Interviewer: What surface does this minibinder cover on its target, the abasic site processing protein from Alphaproteobacteria bacterium?

The target sequence is: MCGRFYLTASAAEIKKRFVVDQVPELVPRYNIAPTQLAPMVAAAEKLRTVRLGRWGLVPPWSRDLSLGARMINALAEEIDEKPVFRSAFQTQRCLVPANGYYEWRTRGPRKQPYKIMLRNGALCAFAGLWEKWTPETGQPVETFTIITTRANKLVSEVYERMPVIIASADYQRWLTASDATAKRLLVPYTGTMTIAPVSDRVNNVKEDDVGLIAPIPA

The starting binder is: DPRFSEDDARLMAAFGLDADEMLRQFRRLVRENPERARRLGMTAEELVREQQRALIEVLEEAAAE

Designer: It covers a patch of loops and short helices. On the target, W61, M71, P83 and V84 offer nonpolar surface, accompanied by the positively charged R63, R70, K82 and R86 and the acidic E131. The binder meets them mainly with its second, third and fourth helices. All the structures and outcomes here come from a structural model, so they are plausible predictions that no measurement has confirmed.

Interviewer: Each candidate is compared with the parent, the best design so far. How does R53K fare? The binder's R53, in helix 4, rests against the target's P83.

Designer: Predicted binding is essentially unchanged, and the parent stays. Lysine still touches P83, though its charge sits near the target's positive R86. Either long side chain can apparently supply the contact with the proline ring.

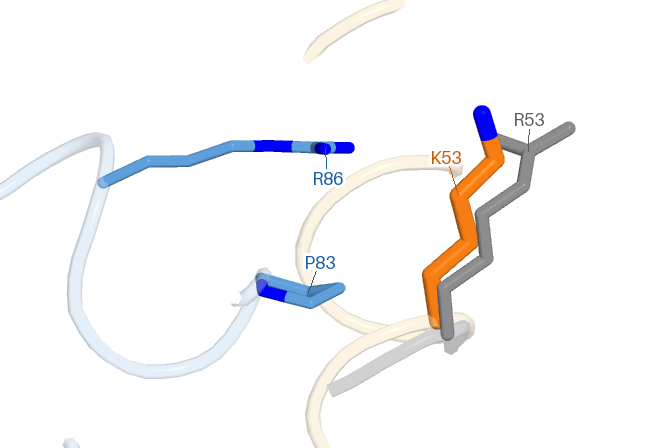
R53K beside the target's P83 and R86, with the old side chain in gray, the new one in orange and target residues in blue. The close-ups each come from a single predicted structure, whose polar contacts are dashed; a bond that most other predictions lack is treated as absent in the text.

Interviewer: In the binder's helix 3, R36 forms a salt bridge with the target's E131. What does R36H do?

Designer: It is predicted to impair binding. Histidine only grazes the target's Q92, the bridge is gone, and the binder's E50 loses its packing against the target's R86. Being shorter and mostly neutral, histidine probably cannot replace arginine's reach and charge.

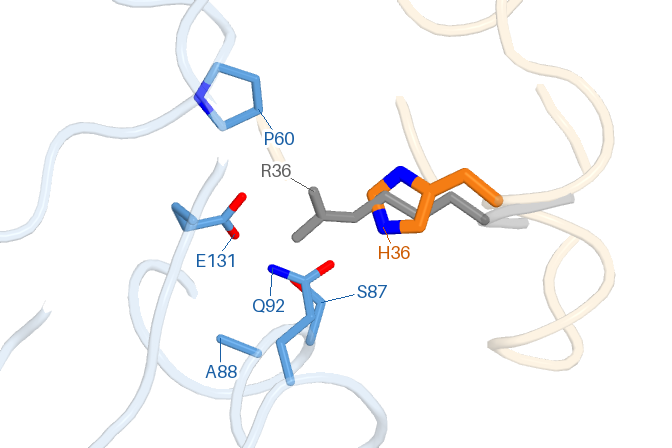
R36H with the target's P60, S87, A88, Q92 and E131.

Interviewer: And L17A? That leucine sits in a binder loop and leans on the target's R63.

Designer: The model predicts that this greatly impairs binding. Alanine makes no lasting contact with the target, and the binder's E57 shifts from the target's K82 to P83. Leucine may be needed to cover the nonpolar stem of R63, or to support the binder's own loop.

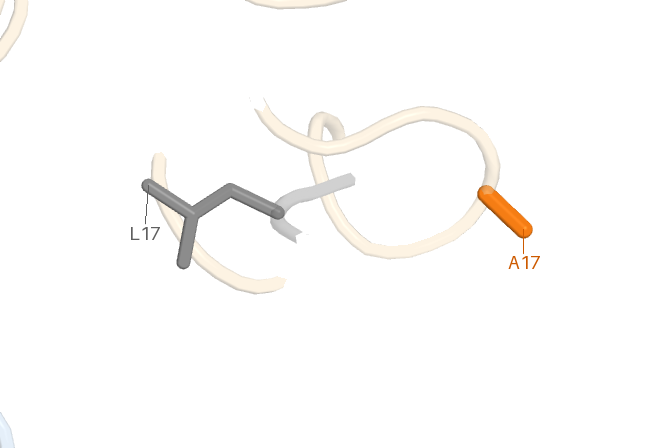
L17A, with the old binder laid onto the new pose and no target residue near enough to draw.

Interviewer: The binder's Q25, in helix 2, just brushes the target's P60 and W61. What happens with Q25K?

Designer: This change is predicted to improve binding, so it goes into the parent. Lysine lies against W61 and hydrogen bonds to the target backbone at W61 and S62, while the binder's E57 picks up contact with the target's P83. The likely advantage is a long carbon chain that can follow the indole ring and bring an amino group to the backbone carbonyls.

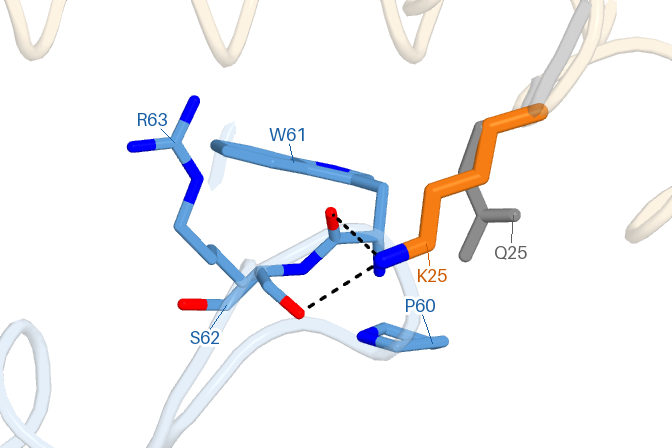
Q25K with the target's P60, W61, S62 and R63.

Interviewer: What about G16P, at a binder loop glycine that only skims the target's R63?

Designer: In the prediction, it impairs binding. Proline's backbone hydrogen bonds to R63 and the binder's R36 gains a bond to the target's S87, while K25 loses its bond to the target's W61 backbone. Those exchanges don't clearly explain the result. Proline may strain a loop that relies on glycine's flexibility.

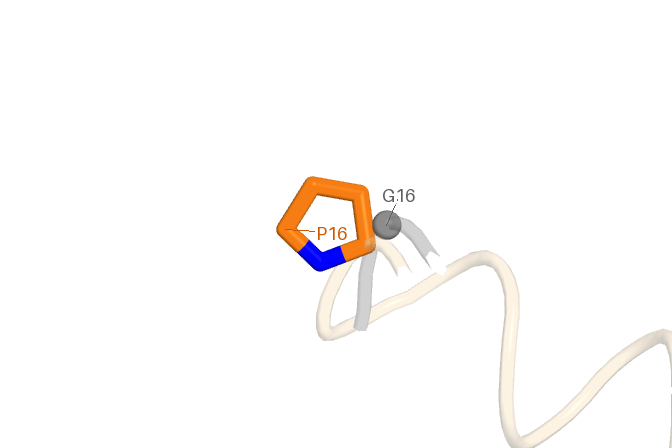
G16P, with no target residue close enough to be drawn.

Interviewer: The binder's L40, in helix 3, nestles against the target's S87, Q90 and T91. How does L40Y compare?

Designer: It is expected to impair binding severely. Tyrosine keeps S87 and T91 and hydrogen bonds to the target's Q92, but gives up Q90. A long, flat ring probably fits this spot less well than leucine, and the added bond does not compensate.

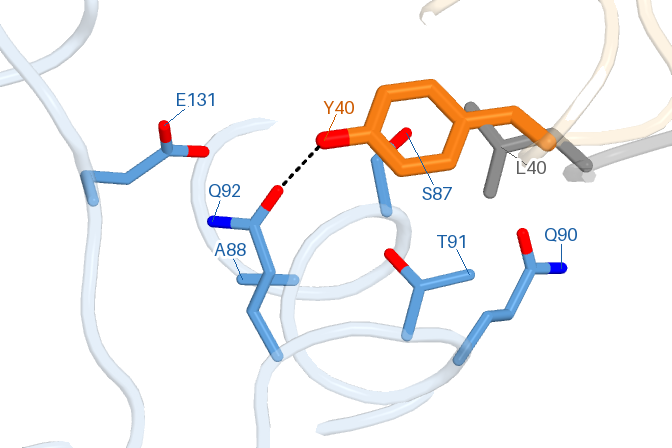
L40Y with the target's S87, A88, Q90, T91, Q92 and E131.

Interviewer: In helix 4, the binder's V58 touches the target's M71. What comes of V58W?

Designer: The change is predicted to impair binding heavily. The model cannot place the binder with confidence, so there are no dependable new contacts to describe. Tryptophan may simply be too large for the space valine fills.

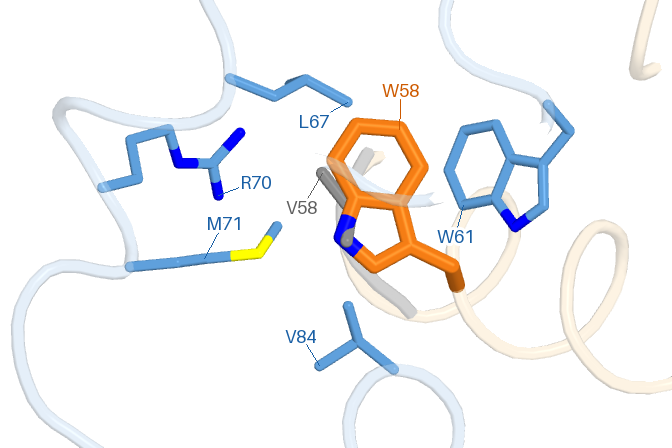
V58W with the target's W61, L67, R70, M71 and V84.

Interviewer: E61R changes a binder glutamate in the same helix that pairs with the target's K82. What is the prediction?

Designer: It strongly impairs predicted binding. Arginine finds a salt bridge with the target's E78, and the binder's V58 gains contact with the target's L67. But a positive charge now lies near K82, and replacing that attraction with repulsion likely outweighs both gains.

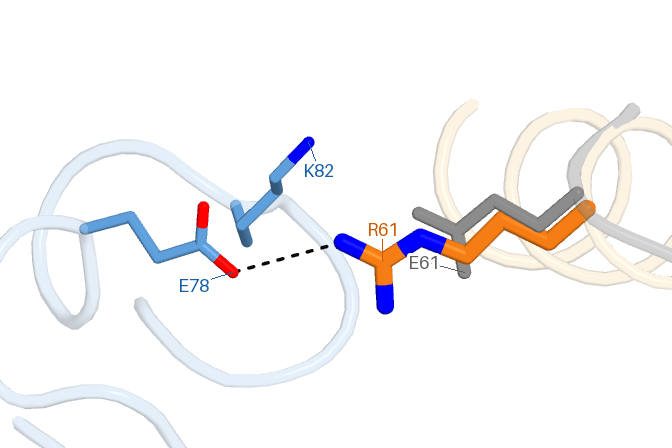
E61R with the target's E78 and K82.

Interviewer: The binder's A54, also in helix 4, sits against the target's W61, P83 and V84. How about A54R?

Designer: Modelled binding is badly impaired, and no reliable arrangement of the complex emerges. Alanine's methyl group lets the helix lie close to this nonpolar cluster. Arginine would presumably crowd it and bury a charge there.

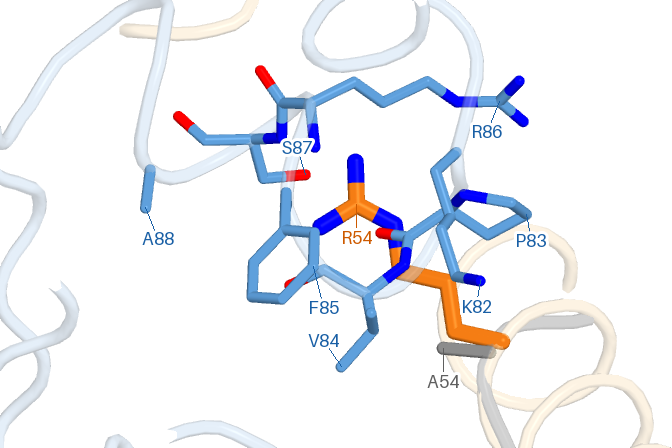
A54R, with the variant laid onto the earlier design's pose beside the target's K82, P83, V84, F85, R86, S87 and A88.

Interviewer: The binder's Q51, on that helix too, lies against the target's W61. What does Q51I give?

Designer: It is predicted to impair binding by a wide margin. Isoleucine still touches W61, but the binder's K25 loses its hold on that residue and L40 leaves the target's T91, although some contacts appear elsewhere. A nonpolar side chain that branches near the backbone may disturb how its neighbors settle around the tryptophan.

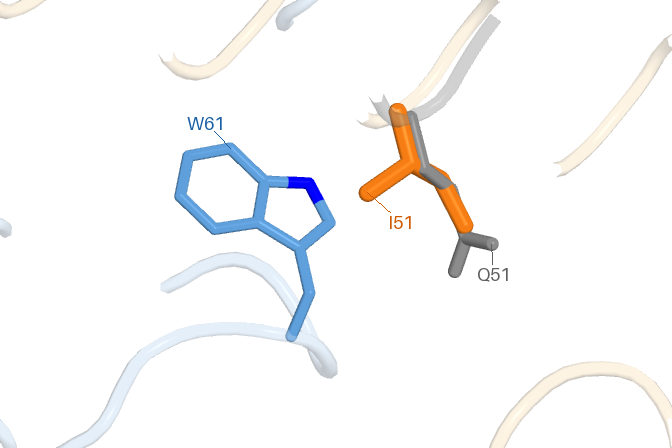
Q51I with the target's W61.

Interviewer: Next door, the binder's E50 lies along the target's R86 and forms a salt bridge with it. And with E50N?

Designer: The model expects this to impair binding sharply. Asparagine makes only glancing contact with the target's P83 and R86. It is shorter and uncharged, so the lost pairing with R86 is the likely cause.

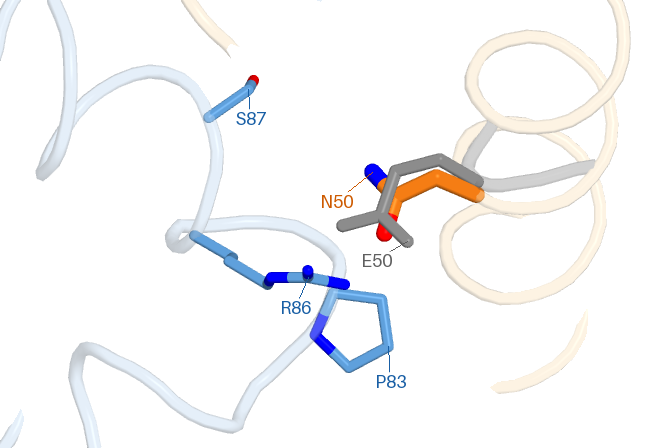
E50N with the target's P83, R86 and S87.

Interviewer: Take E57V+E61R+E65K, toward the binder's C terminus. In the parent, E57 touches the target's P83, E61 pairs with K82, and E65 pairs with R70.

Designer: Together they are predicted to impair binding greatly, and the binder's position becomes uncertain. Removing these acids and adding positive charges opposite K82 and R70 probably creates repulsion. E61R is damaging alone, so this says little about the other changes individually.

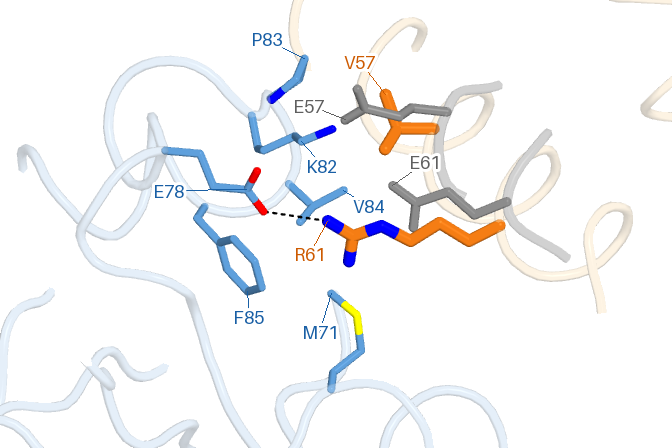
E57V and E61R with the target's M71, E78, K82, P83, V84 and F85.

Interviewer: Back in helix 2, the binder's L29 contacts the target's P60 and W61. How does L29M do?

Designer: It markedly impairs binding in the model, a large setback. Methionine touches the same residues, and the binder's V58 even gains the target's L67, so the contacts don't account for it. Perhaps a branched side chain holds its shape here better than a flexible one.

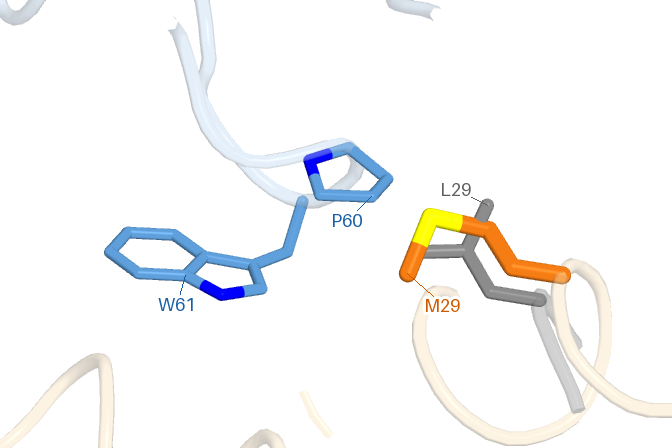
L29M with the target's P60 and W61.

Interviewer: F26M is in the same helix, where the binder's phenylalanine meets the target's W61. What is the result?

Designer: Binding is predicted to improve, and this candidate becomes the parent, carrying Q25K+F26M. Methionine keeps the W61 contact. The binder's L17 comes to rest on the target's R63, while K25 gives up its bond to the W61 backbone. The contacts offer no clear reason, but a pliable chain may fit the indole better than a rigid ring at this position.

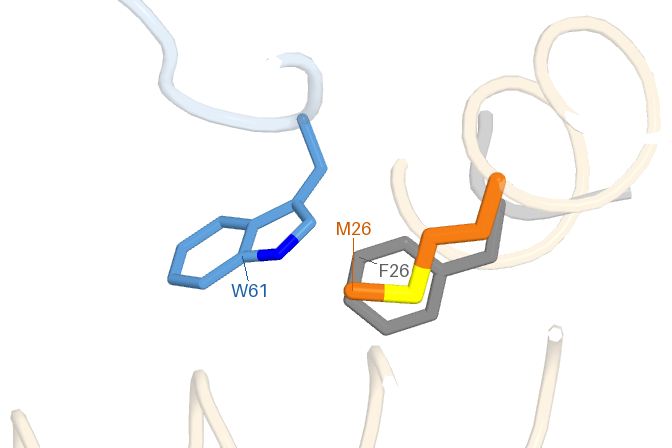
F26M with the target's W61.

Interviewer: Consider R36Y+E50V+A62D. The binder's R36 and E50 form salt bridges with the target's E131 and R86, respectively, and A62 in helix 4 hardly reaches the target's R70.

Designer: The combination is predicted to impair binding severely, with no trustworthy placement of the binder. It removes the charges behind both bridges, which fits the losses with R36H and E50N, but the blame cannot be divided among the changes.

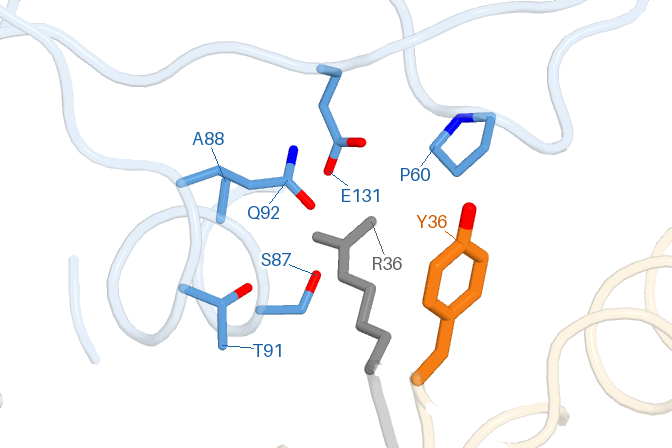
R36Y with the target's P60, S87, A88, T91, Q92 and E131.

Interviewer: What of L29I+E57D+A62M? The binder's L29 touches the target's P60 and W61, E57 touches P83, and A62 has that faint contact with R70.

Designer: This set is predicted to improve binding, and all of it passes into the parent. Isoleucine keeps P60 and W61, aspartate keeps P83 and adds a salt bridge to K82, and methionine lies against R70. The binder's R28 also pairs with the target's E136. Better charge pairing and fuller packing could both contribute, but no single change can be credited.

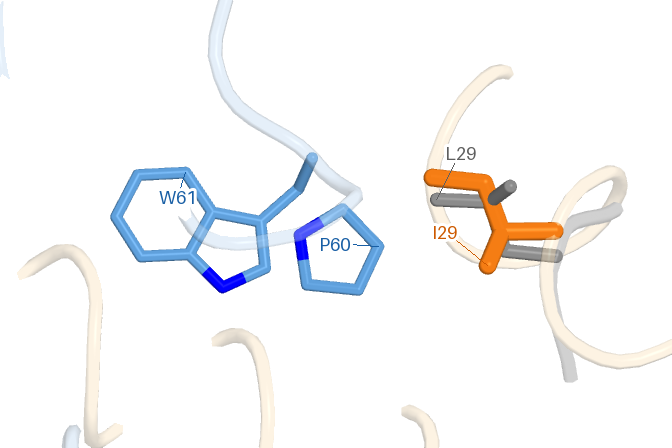
L29I with the target's P60 and W61.

Interviewer: And Q51V, at the binder glutamine that lies against the target's W61?

Designer: The prediction is that it impairs binding. Valine retains W61 and the binder's V58 gains it, but A54 loses that contact and D57 loses its bridge to the target's K82. Like isoleucine, valine is nonpolar and branches near the backbone, which may shift how helix 4 sits.

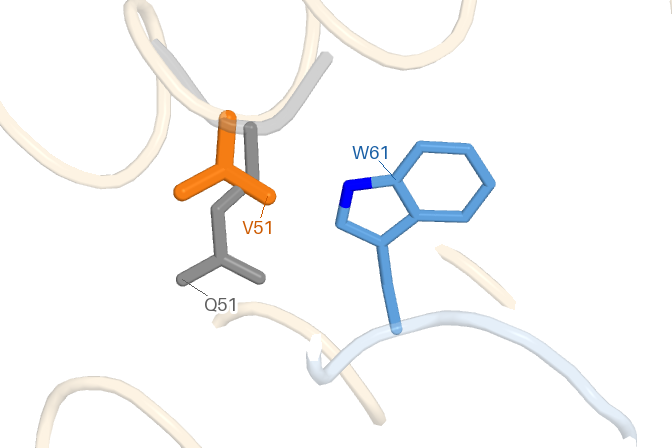
Q51V with the target's W61.

Interviewer: Which design comes out best overall?

Designer: The one carrying Q25K+F26M+L29I+E57D+A62M. It is predicted to bind far better than the starting design, and its interface is modelled with confidence.

Its sequence is: DPRFSEDDARLMAAFGLDADEMLRKMRRIVRENPERARRLGMTAEELVREQQRALIDVLEEMAAE

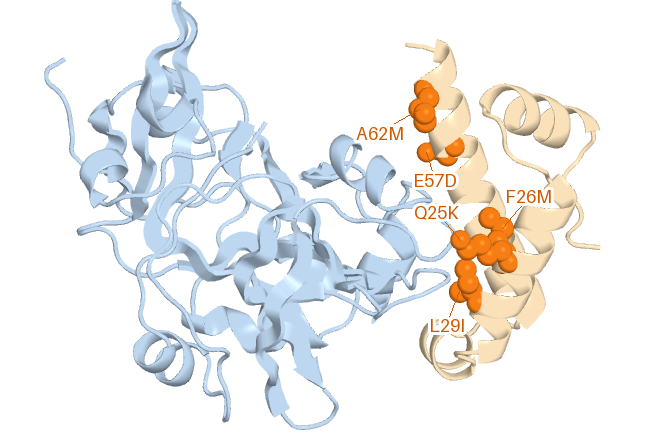
The whole final complex, with the target in pale blue, the binder in pale orange and side chains that differ from the start as orange spheres.

Interviewer: So what does this target want from a binder?

Designer: The predictions favor a close fit around the target's W61, built from the binder's K25, M26, I29, Q51, A54 and L55. Shape seems to matter as much as hydrophobicity, since methionine suits position 26 but not 29, and glutamine beats isoleucine and valine at 51. They favor keeping A54 small and V58 compact against the nonpolar cluster, leucine at 17 and 40, and glycine at 16.

Around that core, they favor complementary charges: the binder's R36 for the target's E131, E50 for R86, and E61 for K82. The best design also sets D57 against K82, M62 and E65 against R70, and R28 against E136, though their separate contributions are unknown. Position 53 accepts arginine or lysine. The predictions argue against bulky replacements at binder positions 40, 54 and 58, neutralizing 36 or 50, and placing a positive charge at 61, opposite the target's K82.